# Design review of an antibody Fv against the RsbU N-terminal domain

The binder covered a mostly helical surface of the target, where a patch of leucine, valine and proline side chains lay between an arginine-rich stretch and a largely acidic one. The target was a phosphoserine phosphatase RsbU N-terminal domain-containing protein from Actinomycetes, and the sequence used may be a single domain of it.

Target sequence: MTGLDDLTRDYRAAFLRYLPRREEAPLHHGYEIGRTAFIDGLSMLELARVHHEVFLEVLRDVSSEDLPKVATAASEFFLEVLATYDMAQRGFHERA

Starting Fv: VH: QVQLQQSGPRLVRPSQTLSLTCAISGDSISSSGYRWSWIRQSPSRGLEWLGRTSDRSESQNDYAVSVKSRITVNPDTSRNQFTLQLNSVTPEDTALYYCARDLVDDEYGSEYIEYWGQGTLVTVSS VL: QSALTQPASVSGSPGQSITISCTGTSSNSLLIAFVSWYQQHPDKAPKVLLYELSKRASGVSSRFSGSKSGNTASLTISGLQAEDQADYHCSSLYGVFREVFGGGTKLTVL

All structures and effects on binding described here came from computational prediction, with none measured in a laboratory. Binder residues carry H: for the heavy chain or L: for the light chain, while target residues have no prefix. Numbering runs sequentially along each chain and follows no antibody scheme. Each step made its swaps on the baseline, the best design up to that point.

1. With H:R35T/L:L93R in place, the target was predicted to be engaged about as well as by the starting baseline. H:R35 in CDR-H1 had rested against R21, close to the like charge of R22, and threonine gave up both interactions. In CDR-L3, L:R93 kept the leucine's contact with P20 and added a hydrogen bond to the L16 backbone. Elsewhere, H:R56 gained a salt bridge to E23 while H:D62 lost one to K69. Gains and losses may have cancelled, and the swaps were not kept.

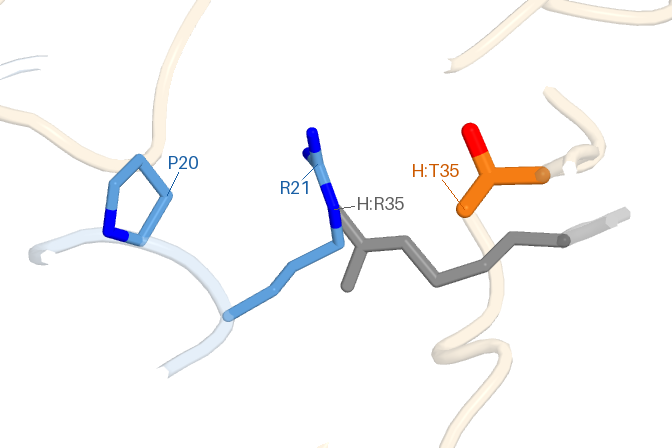
H:R35T beside P20 and R21, with the old side chain in gray, the new one in orange and target residues in blue. Dashes in these pictures mark polar contacts in a single prediction; a bond that most other predictions lack is treated as absent in the text.

2. Following H:R35T/L:L93R/L:F97Y, predicted binding was greatly reduced. L:F97 in CDR-L3 had lain against D66, K69 and V70, but the variant could not be placed reliably on the target, so its contacts offered no explanation. Only the tyrosine distinguished it from step 1, which suggested that the added hydroxyl was poorly tolerated alongside those two swaps. The baseline stood.

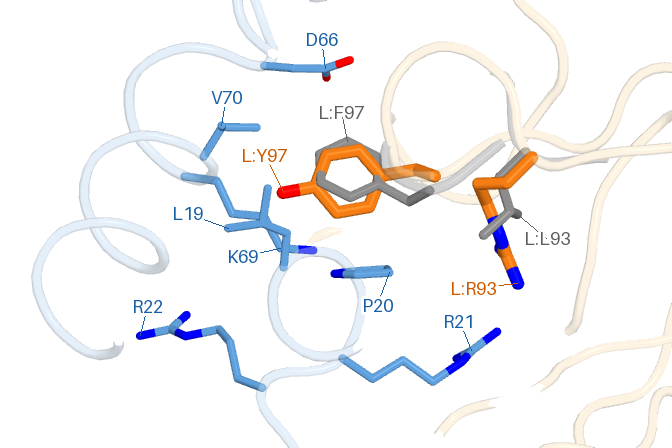
L:F97Y and L:L93R, with target residues including P20, D66, K69 and V70.

3. With H:R56K/L:F97Y, the modelled hold on the target tightened. H:R56 in CDR-H2 had made no lasting contact, whereas lysine formed a salt bridge with E23. L:Y97 still lay against D66, K69 and V70, and both it and L:V96 now reached P20. Neither swap could be credited alone, but the effect of the tyrosine appeared to depend on the swaps around it. Both were carried forward.

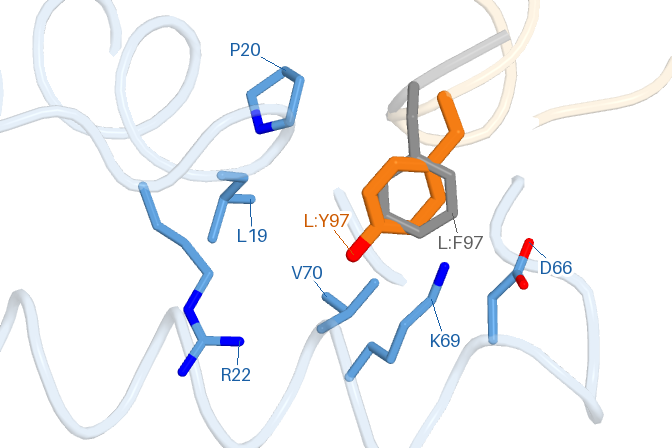
L:F97Y shown with P20, D66, K69 and V70.

4. H:V104W/L:L30W was expected to lower affinity sharply. H:V104 in CDR-H3 had touched R21, and L:L30 in CDR-L1 had sat among R12, L16, E57 and V58. No dependable bound arrangement emerged for the variant. Tryptophan may have been too bulky for one or both of these aliphatic sites, and the pair was dropped.

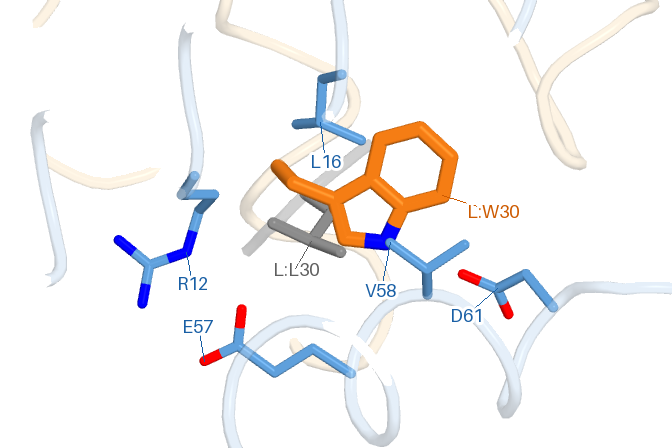
L:L30W shown with R12, L16, E57, V58 and D61.

5. With H:K56V/H:G109A/L:L30K/L:F34Y in place, the target was predicted to be engaged far less well than by the baseline. The swaps removed the lysine that paired with E23, added a methyl group near R17 and P26, put a charge at the site facing L16 and V58, and added a hydroxyl to the ring covering A13, L16 and R17. Burying a lysine could have been costly, but the modelled complex was too uncertain to show a cause. None of the swaps was kept.

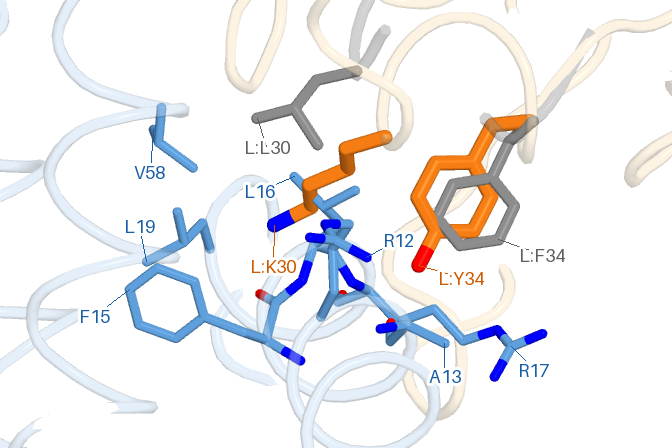
L:L30K and L:F34Y laid onto the earlier design's pose, near R12, A13, L16, R17 and V58.

6. Following H:K56H/L:L30Y/L:E52Q, computed binding fell steeply. Tyrosine at L:30 touched L16 and hydrogen-bonded to D61, but gave up the leucine's contacts with R12, E57 and V58. H:H56 lost the salt bridge to E23, and neutral L:Q52 in CDR-L2 lost the one to R17. The new hydrogen bond probably could not repay the lost packing and charge pairing, and the baseline stayed.

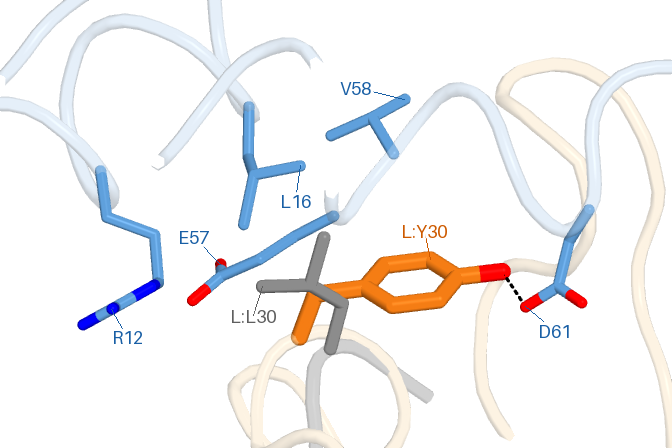
L:L30Y with R12, L16, E57, V58 and D61 around it.

7. With H:D55G/L:N28E/L:F34R, the predicted hold loosened greatly. In CDR-L1, L:E28 traded a hydrogen bond to D61 for a salt bridge with R60, while L:R34 only grazed L16, where phenylalanine had covered A13, L16 and R17. Glycine removed the salt bridge from H:D55 in CDR-H2 to R21. The binder also shifted, and L:E52 parted from R17. An arginine plausibly suited this partly nonpolar, already positive patch poorly, though its effect was not isolated. The set was discarded.

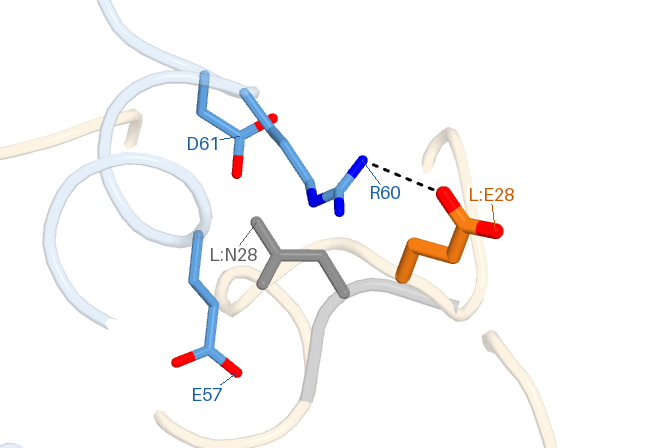
L:N28E beside E57, R60 and D61.

8. H:R35E/H:D55H was expected to lower affinity by a wide margin. Glutamate at H:35 turned a like-charge approach to R21 into a salt bridge. However, histidine at H:55 lost the aspartate's bridge to that same arginine, and positive H:R52 now lay close to it. An acid at H:35 apparently could not stand in for the one at H:55, although the contacts did not fully explain so large a drop. Neither swap was retained.

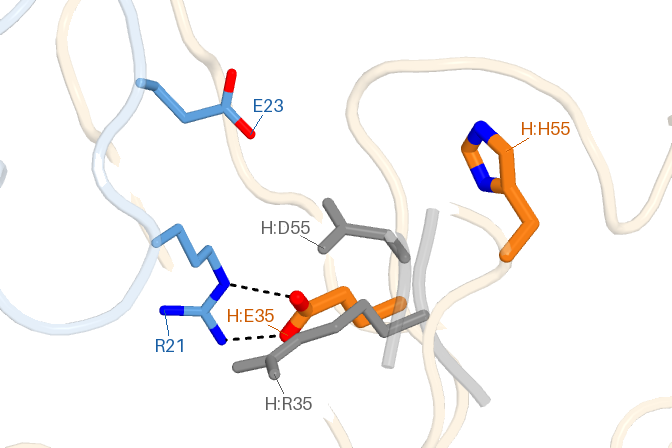
H:R35E and H:D55H shown with R21 and E23.

9. With H:D55R/L:G95R in place, modelled engagement was far poorer than with the baseline. Reversing the charge at H:55 produced a salt bridge to E23 at the price of the one to R21. L:R95 in CDR-L3 made only glancing contacts, as the glycine had, while its neighbours L:Y94 and L:V96 came away from D61 and V70, respectively. L:L30 also lost R12. The loop may have needed glycine's small size or backbone freedom, and the baseline was unchanged.

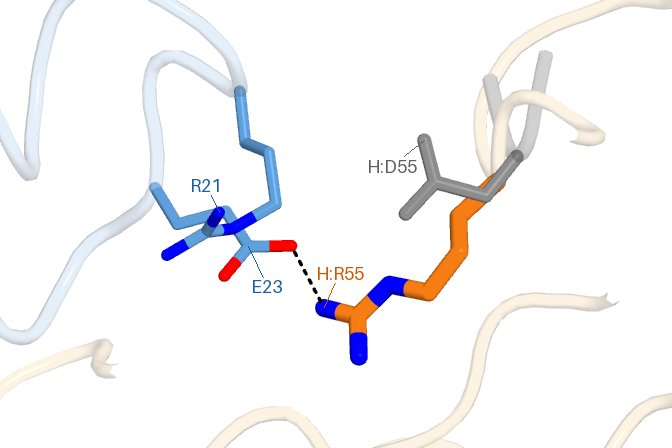
H:D55R shown with R21 and E23.

10. Following H:G109T/L:F34S, predicted binding was much reduced. Threonine in CDR-H3 added hydrogen bonds with R17 and R21 and rested on P26. Serine at L:34, however, lost the ring's contacts with A13, L16 and R17, and the salt bridge from L:E52 to R17 disappeared. The light-chain losses seemed to outweigh the heavy-chain gains, and both swaps were left behind.

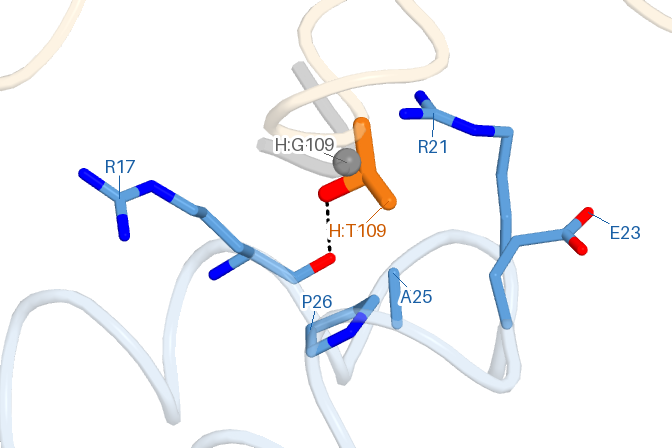
H:G109T near R17, R21, E23, A25 and P26.

11. With H:G33S/H:Y34A/H:V104I/L:L30I, the computed hold on the target tightened. The two CDR-H1 positions had no persistent target contact before or after. H:I104 still lay against R21, and L:I30 kept the leucine's partners R12, L16, E57 and V58. Elsewhere, L:N28 settled against R60 and L:R98 lost a salt bridge to E65. The isoleucines may have fitted their sites more closely, but the contacts did not reveal the source of the gain. All four swaps entered the baseline.

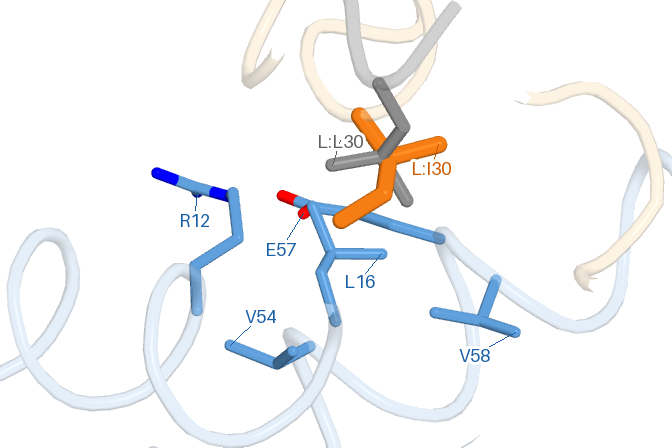
L:L30I among R12, L16, V54, E57 and V58.

12. L:A33Y/L:Y97F/L:R98Y was expected to raise affinity. Tyrosine at L:33 in CDR-L1 lay against R12, which alanine had scarcely reached. Restoring phenylalanine at L:97 preserved the contacts with P20, D66, K69 and V70, so these did not need the hydroxyl. L:Y98 replaced a salt bridge to D66 with a hydrogen bond and direct packing. Added aromatic surface on both the basic and acidic sides was a plausible reason for the gain, and the three swaps were carried forward together.

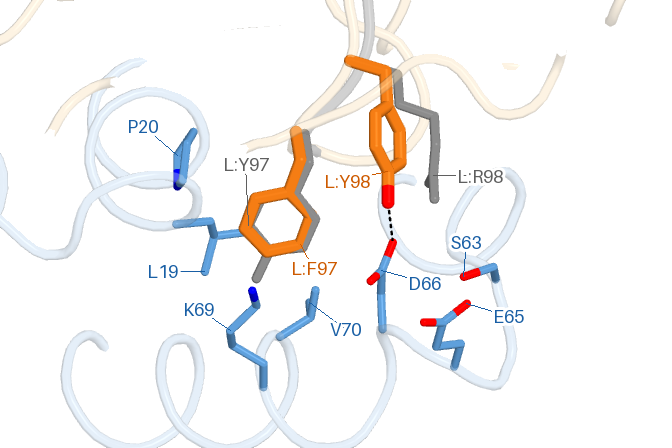
L:Y97F and L:R98Y, with target residues including P20, E65, D66, K69 and V70.

13. With H:S110Y/L:Y33D/L:Y94A/L:F97Y in place, the target was predicted to be engaged less well than by the baseline. H:Y110 in CDR-H3 lost the serine's hydrogen bond to R17, and H:Y108 also came off that residue. L:D33 exchanged ring packing on R12 for a salt bridge, L:A94 hardly reached D61, and L:Y97 kept the same partners. The loss of aromatic contacts may have cost more than the new charge pairing returned. The set was not adopted.

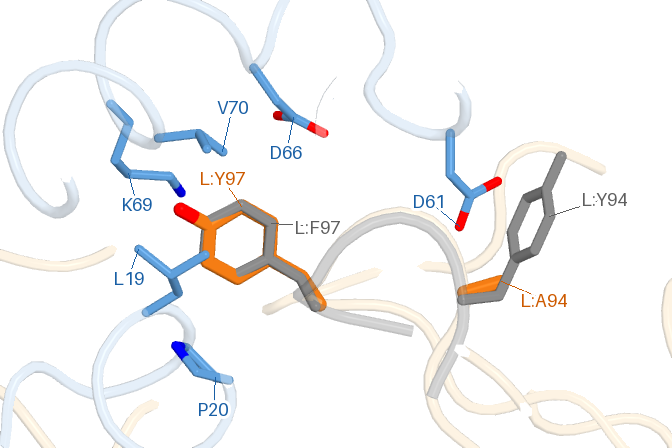
L:F97Y and L:Y94A shown with P20, D61, D66, K69 and V70.

14. Following H:R35K/H:G109E/L:S29D/L:I30V, modelled binding was greatly reduced. H:K35 stayed against R21, and new salt bridges joined H:E109 to R21, L:D29 to R12, and H:D62 to R22 and K69. The shorter valine at L:30 kept only E57, losing R12, L16 and V58. Exposed salt bridges often gain little because their charges must shed water, so they may not have made up for an underfilled nonpolar site. The baseline remained.

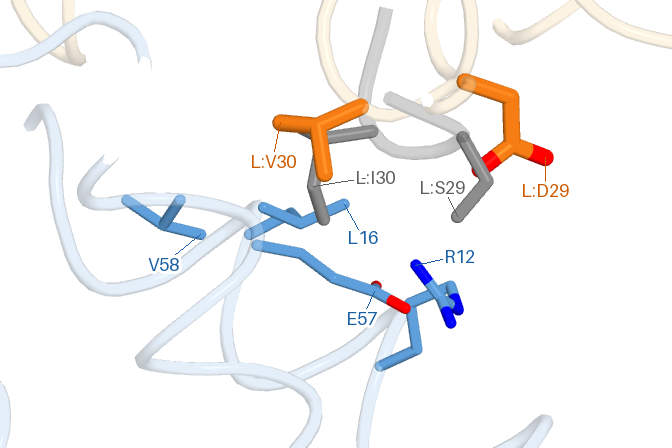
L:I30V and L:S29D beside R12, L16, E57 and V58.

15. With L:Y33D/L:Y94A/L:F97Y, the predicted hold loosened. This repeated step 13 without the heavy-chain swap, so the light-chain swaps were enough to cause a decline. L:D33 now only brushed R12, L:A94 again gave up the packing on D61, and L:N28 left R60. Since L:Y97 kept its contacts, removal of the tyrosines at L:33 and L:94 was the likelier cause. These swaps were not kept.

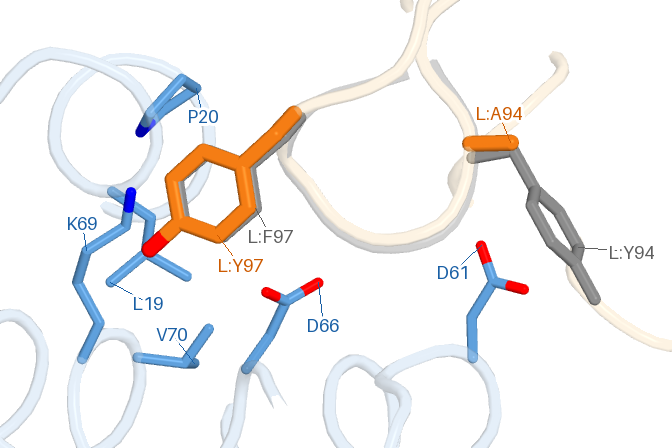
L:F97Y and L:Y94A with L19, P20, D61, D66, K69 and V70.

16. H:Y108D/L:N28E/L:I30K/L:V96W was expected to lower affinity severely. Lysine at L:30 left the isoleucine's site and lay against D61, near the like charge of R60. L:E28 made only faint contact with R60, and H:D108 kept R17 but lost H29. L:W96 held on to L19 and reached L16 and V58 in place of P20 and V70. Tryptophan thus touched part of the vacated site, apparently without making up for the isoleucine. The baseline was retained.

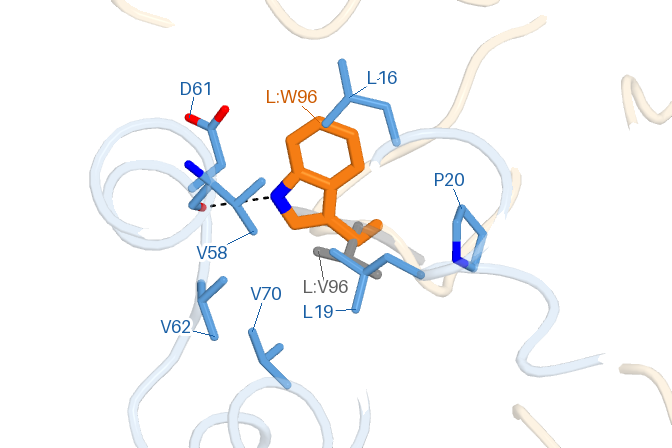
L:V96W among target residues including L16, L19, P20, V58 and V70.

The best design was the one from step 12, which was predicted to bind far better than the starting Fv. It carried H:G33S/H:Y34A/H:R56K/H:V104I and L:L30I/L:A33Y/L:R98Y, with L:97 back at its original phenylalanine.

Final Fv: VH: QVQLQQSGPRLVRPSQTLSLTCAISGDSISSSSARWSWIRQSPSRGLEWLGRTSDKSESQNDYAVSVKSRITVNPDTSRNQFTLQLNSVTPEDTALYYCARDLIDDEYGSEYIEYWGQGTLVTVSS VL: QSALTQPASVSGSPGQSITISCTGTSSNSILIYFVSWYQQHPDKAPKVLLYELSKRASGVSSRFSGSKSGNTASLTISGLQAEDQADYHCSSLYGVFYEVFGGGTKLTVL

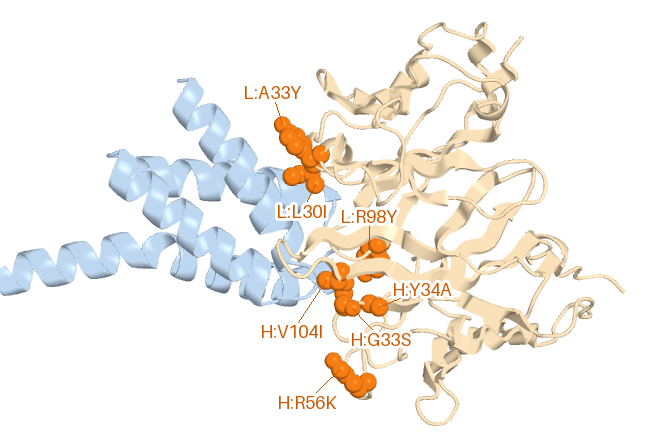
The whole final complex, with the target in pale blue, the binder in pale orange and side chains that differ from the start as orange spheres.

The predictions favored a light chain that covered the target's nonpolar patch with side chains of matching size. That meant isoleucine or leucine at L:30 against L16 and V58, phenylalanine at L:34 over A13, L16 and R17, and valine at L:96 against L19, P20 and V70. Phenylalanine suited L:97, where tyrosine worked in only some combinations. Around this core, the best design placed tyrosines at L:33, L:94 and L:98 against R12, D61 and D66, respectively.

On the basic side, the predictions favored keeping L:E52 paired with R17, while CDR-H3 met R17 through H:Y108 and H:S110, and R21 through H:I104, H:G109 and H:E111. Aspartate at H:55 also seemed worth keeping: every variant replacing it fared far worse, although its bridge to R21 was not among the final contacts. On the acidic side, framework residue H:K68 paired with E65 in both the starting and final designs.

The predictions disfavored variants with a charged, aromatic or smaller residue at L:30, those that replaced L:F34, and those that gained salt bridges while giving up packing. Because the swaps came in groups, these preferences were inferred from recurring patterns. Overall, they favored conservative changes in the nonpolar core, with aromatic contacts added around it.